The target was ATP synthase subunit delta from Candidatus Kaiserbacteria.

Target sequence: MDRLITTYAQLMLAYAPEKVRASMEKRGHGKLWKRTLRKALLLAGKSTARTEPVVILARESDKQKHAENIAKSGGAEARVAIDASIVGGFILQKGFSRIDRSYKTALHTLYKKVTA

Starting binder sequence: SKYKKFRREVVKKDGTLIEEDEFVKRAMKVFGDELPPGFDEDEAEDFFDDLYDLLKKALKKKRKKSS

Predicted complex (target, then binder):
Amino acid sequence: MDRLITTYAQLMLAYAPEKVRASMEKRGHGKLWKRTLRKALLLAGKSTARTEPVVILARESDKQKHAENIAKSGGAEARVAIDASIVGGFILQKGFSRIDRSYKTALHTLYKKVTA
Amino acid sequence: SKYKKFRREVVKKDGTLIEEDEFVKRAMKVFGDELPPGFDEDEAEDFFDDLYDLLKKALKKKRKKSS
């Protein structure tokens, strides 16, 4: 029972909650909705960044440089975090979704393709 | 593929890379569209300088491990 509720709660965090609720109702689990919602809120409380998008940049000035591409990726309202180790570009984290357009990742990807 | 063709053009018969300036010139021509969006030409040169360094290290390790 606890494993089932946790599974549904994790799906709510990773997927659309209304679709999870509909699936629960089809399976006769509709009465578990309040417990599942409470568990999902508990899990979400440990990761407050799940609902707030964050864009990671190597330096503050890169925000304007990549503003159009960040907005196209859904990050127009994202909080800025600085991580020089990515060297350049941006990484957008939005809930469980991660879009990586960083210099570091591009370099590694091309390296793997050339050495393959 | 263009990756294998590029590798054949930049790795000499002795297993070392061609000169860095020529490597970067060729890489910019072939792979300019694989850079993250928003990078200018100076940043592209830096990117391919870094790629050169990575490949140089990788080929050096391969030569030491191979008989």
């Amino acid at each position: 029972m606890d494993r089932l509720i946790t599974t549904y709660a994790q799906l709510m965090l990773a997927y659309a909650p209304e679709k999870v609720r509909a699936s629960m109702e089809k399976r006769g689990h509709g009465k578990l909705w309040k417990r599942t919602l409470r568990k999902a809120l508990l899990l979400a409380g440990k990761s407050t960044a799940r609902t707030e998008p964050v864009v990671i940049l190597a330096r503050e000035s890169d925000k304007q440089k990549h503003a159009e591409n960040i907005a196209k990726s859904g990050g127009a309202e994202a909080r800025v975090a600085i991580d020089a180790s990515i060297v350049g570009g941006f990484i957008l984290q939005k809930g469980f979704s991660r879009i990586d357009r960083s210099y570091k990742t591009a370099l590694h990807t091309l390296y793997k393709k050339v050495t393959a | 593929s263009k990756y294998k063709k590029f590798r054949r053009e930049v790795v000499k018969k002795d297993g070392t890379l061609i000169e860095e300036d020529e490597f970067v010139k060729r890489a910019m021509k072939v792979f300019g569209d694989e850079l993250p969006p928003g990078f200018d030409e100076d940043e592209a040169e830096d990117f391919f300088d870094d790629l050169y360094d990575l490949l140089k290290k990788a080929l050096k390790k391969k030569r030491k491990k191979s008989s």

All structures and effects on binding described here were computed, and none has been tested by experiment.

The first mutant combined Tyr3Phe, Glu34Met, Phe39Arg and Leu54Gln on the binder, and predicted binding fell far below that of the starting design, the initial template. Tyr3 had rested on the target's Leu110, Lys113 and Val114, Phe39 on His66, Gly88, Gly89 and Tyr103, and Leu54 on Leu107 and Tyr111, whereas Glu34 was peripheral. The mutant could not be placed reliably. Polar replacements for Phe39 and Leu54 may have weakened hydrophobic packing, but no single mutation could be blamed.

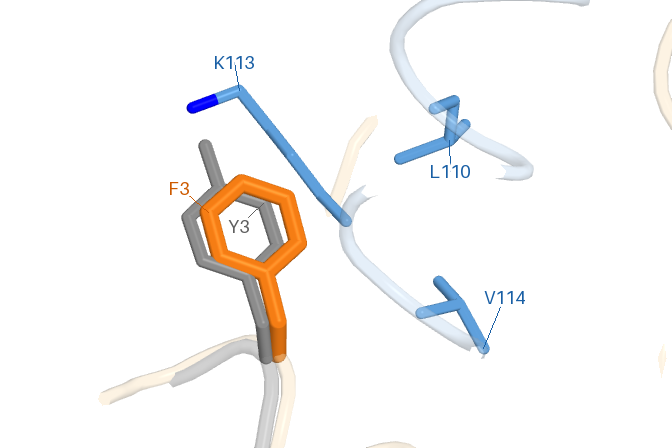
Tyr3Phe beside the target's Leu110, Lys113 and Val114, with the old side chain gray, the new one orange and target residues blue. In every panel, a dashed line is a polar contact in that particular model; the text counts only contacts that most of the models share.

Phe39Met alone seemed to enhance predicted affinity. Of the ring's former partners, this loop methionine kept only the target's Tyr103. The binder's Pro36 and Glu43 now also packed against that tyrosine, and Glu43 hydrogen-bonded to it, while Asp46 and Phe47 lost their contacts with it and Pro37 left the target's Asn69. A slimmer, flexible side chain perhaps let the binder settle better around Tyr103. This mutant became the template.

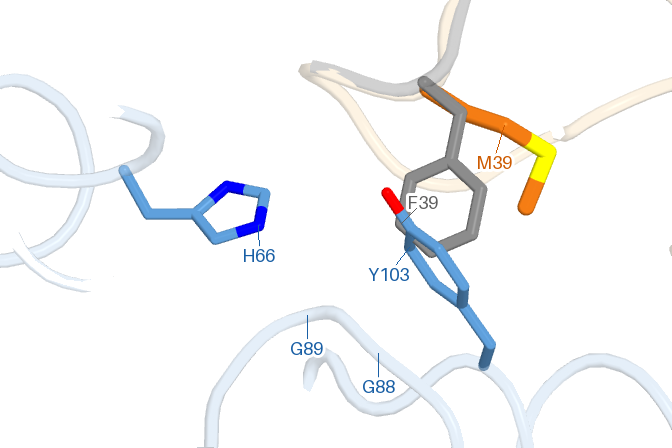
Phe39Met with the target's His66, Gly88, Gly89 and Tyr103.

Following Pro36Ala, the target was predicted to be bound less well than by the template. Proline, in the same loop, had covered the target's Tyr103 and Ala106, but alanine reached only Tyr103. The ring probably supplied both nonpolar surface and backbone rigidity.

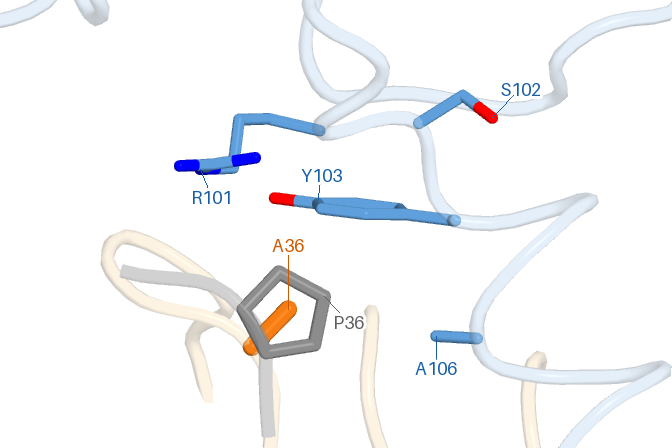
Pro36Ala with the target's Arg101, Ser102, Tyr103 and Ala106.

After Tyr3Met, Glu43Ile, Leu51Gly and Ala58Ile, the binder was expected to hold the target far more loosely than the template did. No dependable binding mode emerged. Isoleucine could reproduce neither Glu43's salt bridge to the target's Lys65 nor its hydrogen bond to Tyr103. Glycine removed the side chain that had spanned the target's Leu107, Leu110 and Tyr111, and may also have destabilized the binder's third helix. Either loss could have mattered, as could the other mutations.

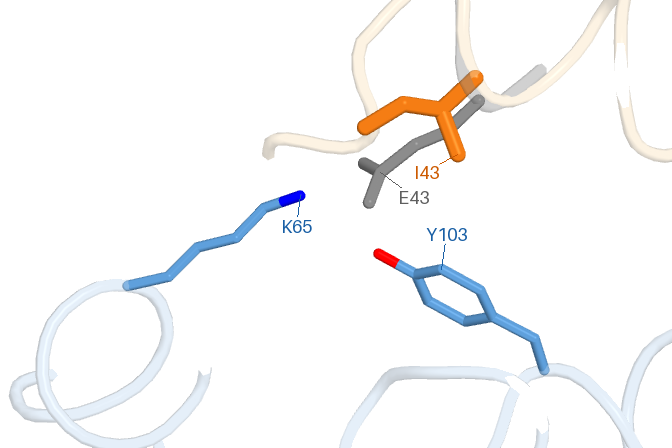
Glu43Ile near the target's Lys65 and Tyr103, with the mutant superimposed on the template's pose.

The next mutant carried Glu34Asp, which made no real difference to predicted binding. Glu34, in the second helix, had only grazed the target's Leu110, and the shorter aspartate had no persistent partner. Elsewhere, the binder's Pro37 regained the target's Asn69 and Asp40 formed a salt bridge with Lys65, without evident benefit. The template was retained.

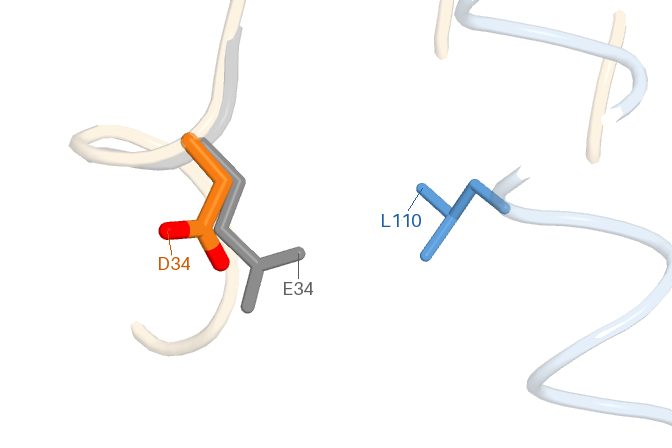
Glu34Asp beside the target's Leu110.

Modelling Lys61Arg suggested unchanged binding. This third-helix lysine had made no lasting contact, and arginine, which preserved the charge, merely brushed the target's Tyr111. The bridge from the binder's Asp40 to Lys65 appeared again, but the mutation was not kept.

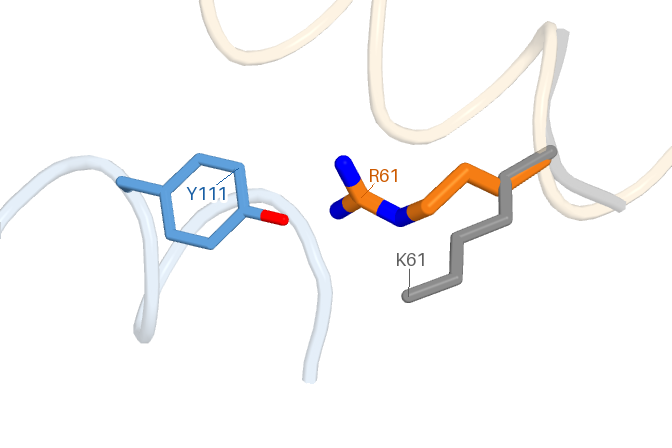
Lys61Arg beside the target's Tyr111.

With Arg7Met in the binder's first helix, predicted binding stayed level with the template. Arginine had hydrogen-bonded to the backbone of the target's Val114 and Ala116 and packed against Val114; methionine preserved only the packing. The binder's Phe6 also left Val114, while the Asp40 bridge recurred. Hydrogen bonds at this end of the target thus appeared dispensable, perhaps because water competes for them. Arg7 stayed in the template.

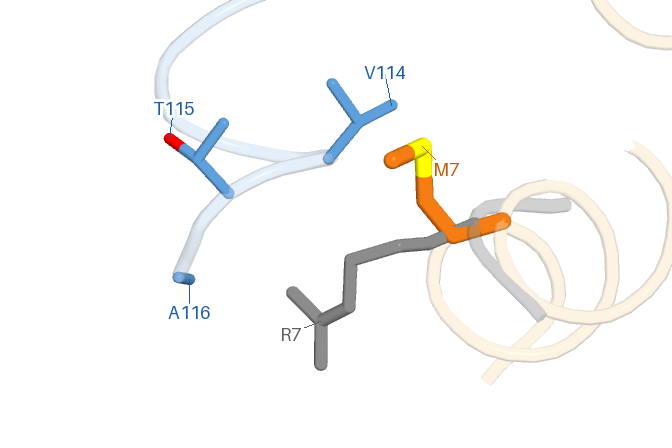
Arg7Met with the target's Val114, Thr115 and Ala116.

Tyr3Gln, Pro36Val, Phe48Leu and Leu54Arg together appeared to diminish modelled affinity sharply. The binder adopted a different pose, in which Gln3 and Arg54 had no stable partners, Val36 lay just within reach of the target's Arg59, and Leu48 skimmed Ala106, Leu107 and Leu110. Polar residues at binder positions 3 and 54 plausibly suited the original hydrophobic site poorly, although their effects could not be separated from the loss of proline.

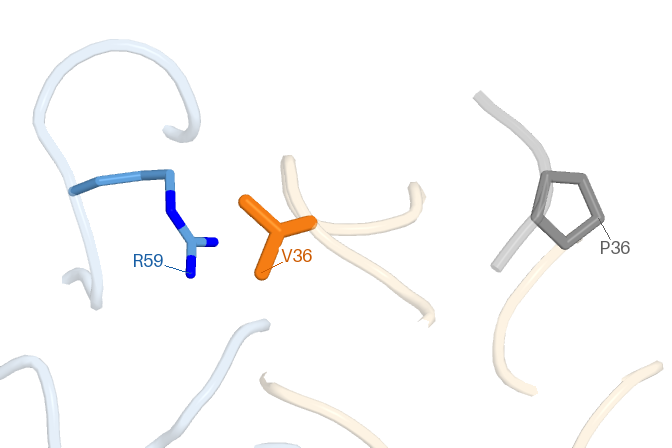
Pro36Val and the target's Arg59, with the template superimposed on the new pose.

Following Asp50Val, predicted binding was weaker than the template's. Both side chains lay against the target's Leu107, so the contacts did not explain the decline. Valine's β-branching may have suited the third helix poorly, or the negative charge may have been useful near a target rich in basic residues.

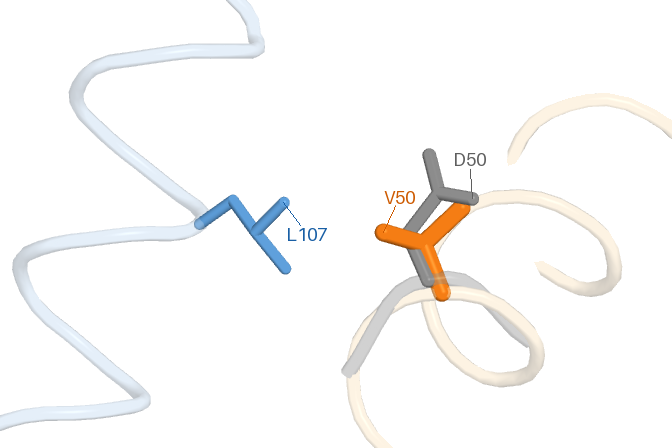
Asp50Val beside the target's Leu107.

After Pro36Ser, Phe47Gly, Phe48Met and Asp50Glu, the binder's computed hold on the target was much looser, and its position was uncertain. Pro36 had packed against the target's Tyr103 and Ala106, and Phe47 against Ala106 and Leu107. Serine and glycine presumably stripped nonpolar cover from this patch and loosened the backbone, though the milder mutations at 48 and 50 might also have contributed.

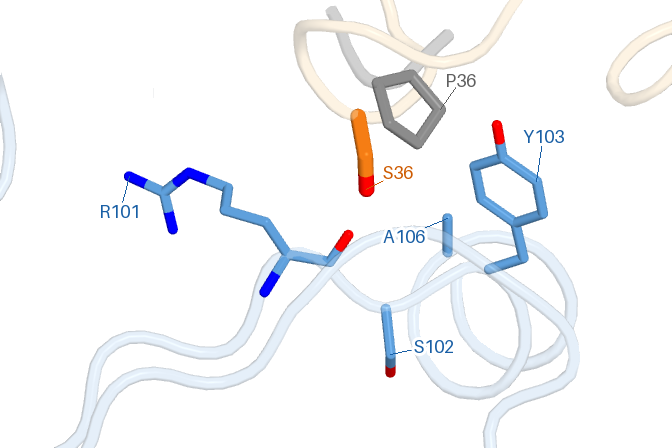
Pro36Ser with the target's Arg101, Ser102, Tyr103 and Ala106.

Tyr3Asn, Met39Leu, Phe47Ile and Leu54Arg came next, and greatly impaired predicted binding. Asn3 retained the target's Lys113 but not Leu110 or Val114, and Leu39 lost Tyr103. Ile47 met Tyr103 instead of Ala106 and Leu107, while Arg54 kept Tyr111 but not Leu107. The binder's Pro36 also moved from Tyr103 to Arg101. New contacts, including a salt bridge from the binder's Glu34 to Lys113, apparently could not offset this widespread loss of hydrophobic packing.

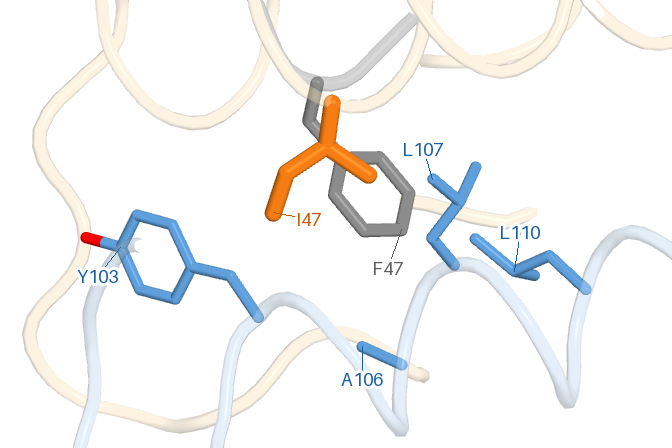
Phe47Ile with the target's Tyr103, Ala106, Leu107 and Leu110.

Modelling Glu34Tyr, Pro36Thr, Phe48Val and Leu51Ile indicated far poorer binding, with no trustworthy arrangement of the complex. Glu34 and Phe48 had scarcely reached the target's Leu110, whereas Pro36 and Leu51 had been well engaged. Removing proline was already unfavorable when alanine replaced it, and β-branched residues at 48 and 51 may have added strain in the third helix.

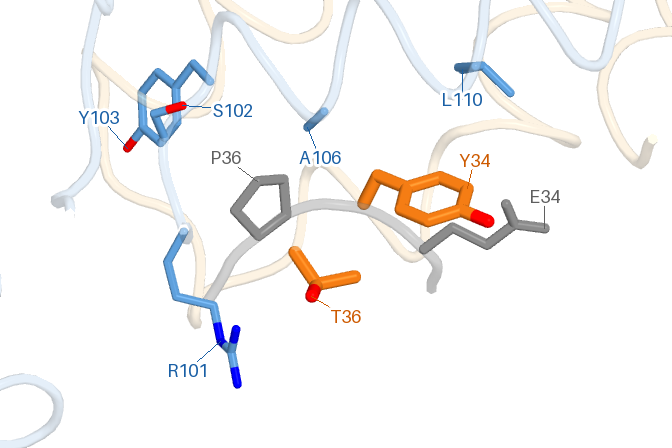
Pro36Thr and Glu34Tyr near the target's Tyr103, Ala106 and Leu110, with the mutant superimposed on the template's pose.

With Glu43Ala on the binder, predicted binding dropped below the template's. This third-helix glutamate had paired with the target's Lys65 and both hydrogen-bonded to and packed against Tyr103. Alanine made only a glancing contact with the tyrosine. The position therefore seemed to need a side chain with both reach and a polar, probably acidic, tip.

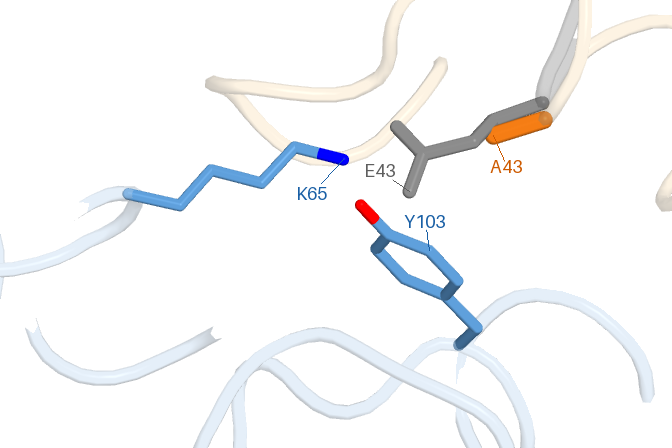
Glu43Ala with the target's Lys65 and Tyr103.

Lys12Leu, Glu34Asp, Phe47Leu and Ala58Phe jointly seemed to raise computed affinity. Neither Leu12 nor Asp34 engaged the target consistently, and Glu34Asp alone had been neutral. Leu47 kept the target's Leu107 but gave up Ala106. Ala58, in the third helix, had touched only Tyr111, whereas phenylalanine extended to Thr115. The binder's Arg7 exchanged its hydrogen bond to the Ala116 backbone for one to Thr115 and Pro37 regained Asn69, while Tyr3 left Leu110 and Phe31 left Val114. Broader coverage by Phe58 was a plausible cause of the gain, but it was never tested alone. All four mutations entered the template.

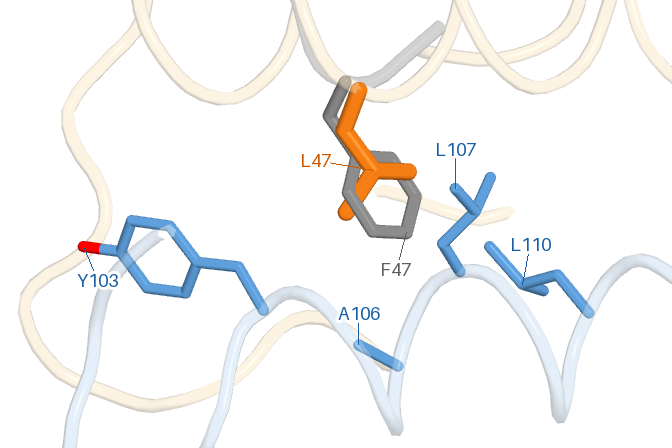
Phe47Leu with the target's Tyr103, Ala106, Leu107 and Leu110.

Following Lys64Ala, the target was predicted to be bound about as well as by the new template. Neither residue, near the end of the third helix, made sustained contact with the target, and the mutation was not adopted.

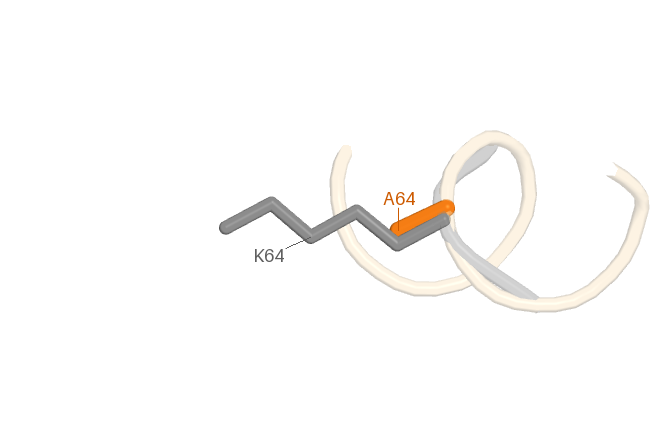
Lys64Ala, with no target residue near enough to be drawn.

After Leu55Ile, the binder was expected to hold the target about as tightly as the template did. Both isomers packed against the target's Tyr111 and Val114, and the binder's Arg7 recovered its hydrogen bond to the Ala116 backbone. This third-helix site evidently tolerated either shape, and leucine was retained.

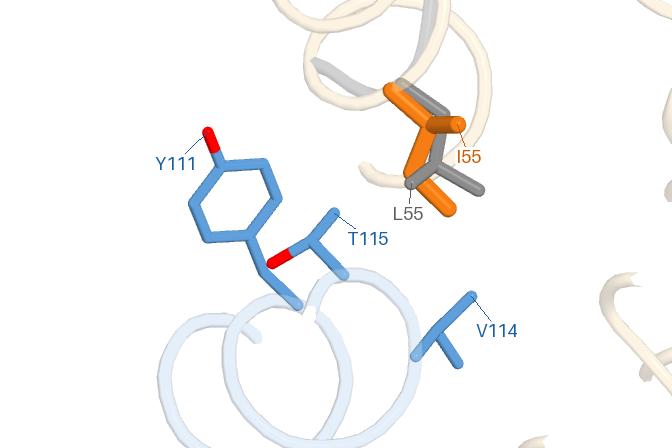
Leu55Ile with the target's Tyr111, Val114 and Thr115.

The best design overall therefore carried Lys12Leu, Glu34Asp, Phe39Met, Phe47Leu and Ala58Phe. Its interface was modelled with confidence, and its predicted binding far exceeded that of the starting design.

Final binder sequence: SKYKKFRREVVLKDGTLIEEDEFVKRAMKVFGDDLPPGMDEDEAEDLFDDLYDLLKKFLKKKRKKSS

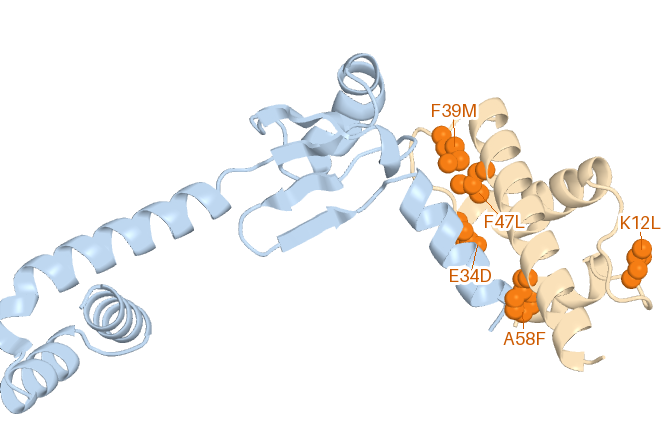
The final complex, with the target pale blue, the binder pale orange and the mutated side chains as orange spheres.

Taken together, the predictions favored hydrophobic cover over the target's Leu107, Leu110, Tyr111 and Val114. The binder supplied it through leucines at 47, 51 and 54, leucine or isoleucine at 55, and aromatic residues at 3, 31 and 58, the last reaching Thr115. Around the target's Tyr103, single mutants gave the clearest guidance: proline at binder position 36, methionine rather than phenylalanine at 39, and glutamate at 43, where it also paired with Lys65. Aspartate was preferred to valine at 50, while positions 7, 34, 61 and 64 tolerated the single substitutions tried. The predictions argued against replacing Pro36 or shortening Glu43 to alanine and, less certainly because these mutations came in groups, against glycine at 47 or 51 and polar replacements for Tyr3 or Leu54.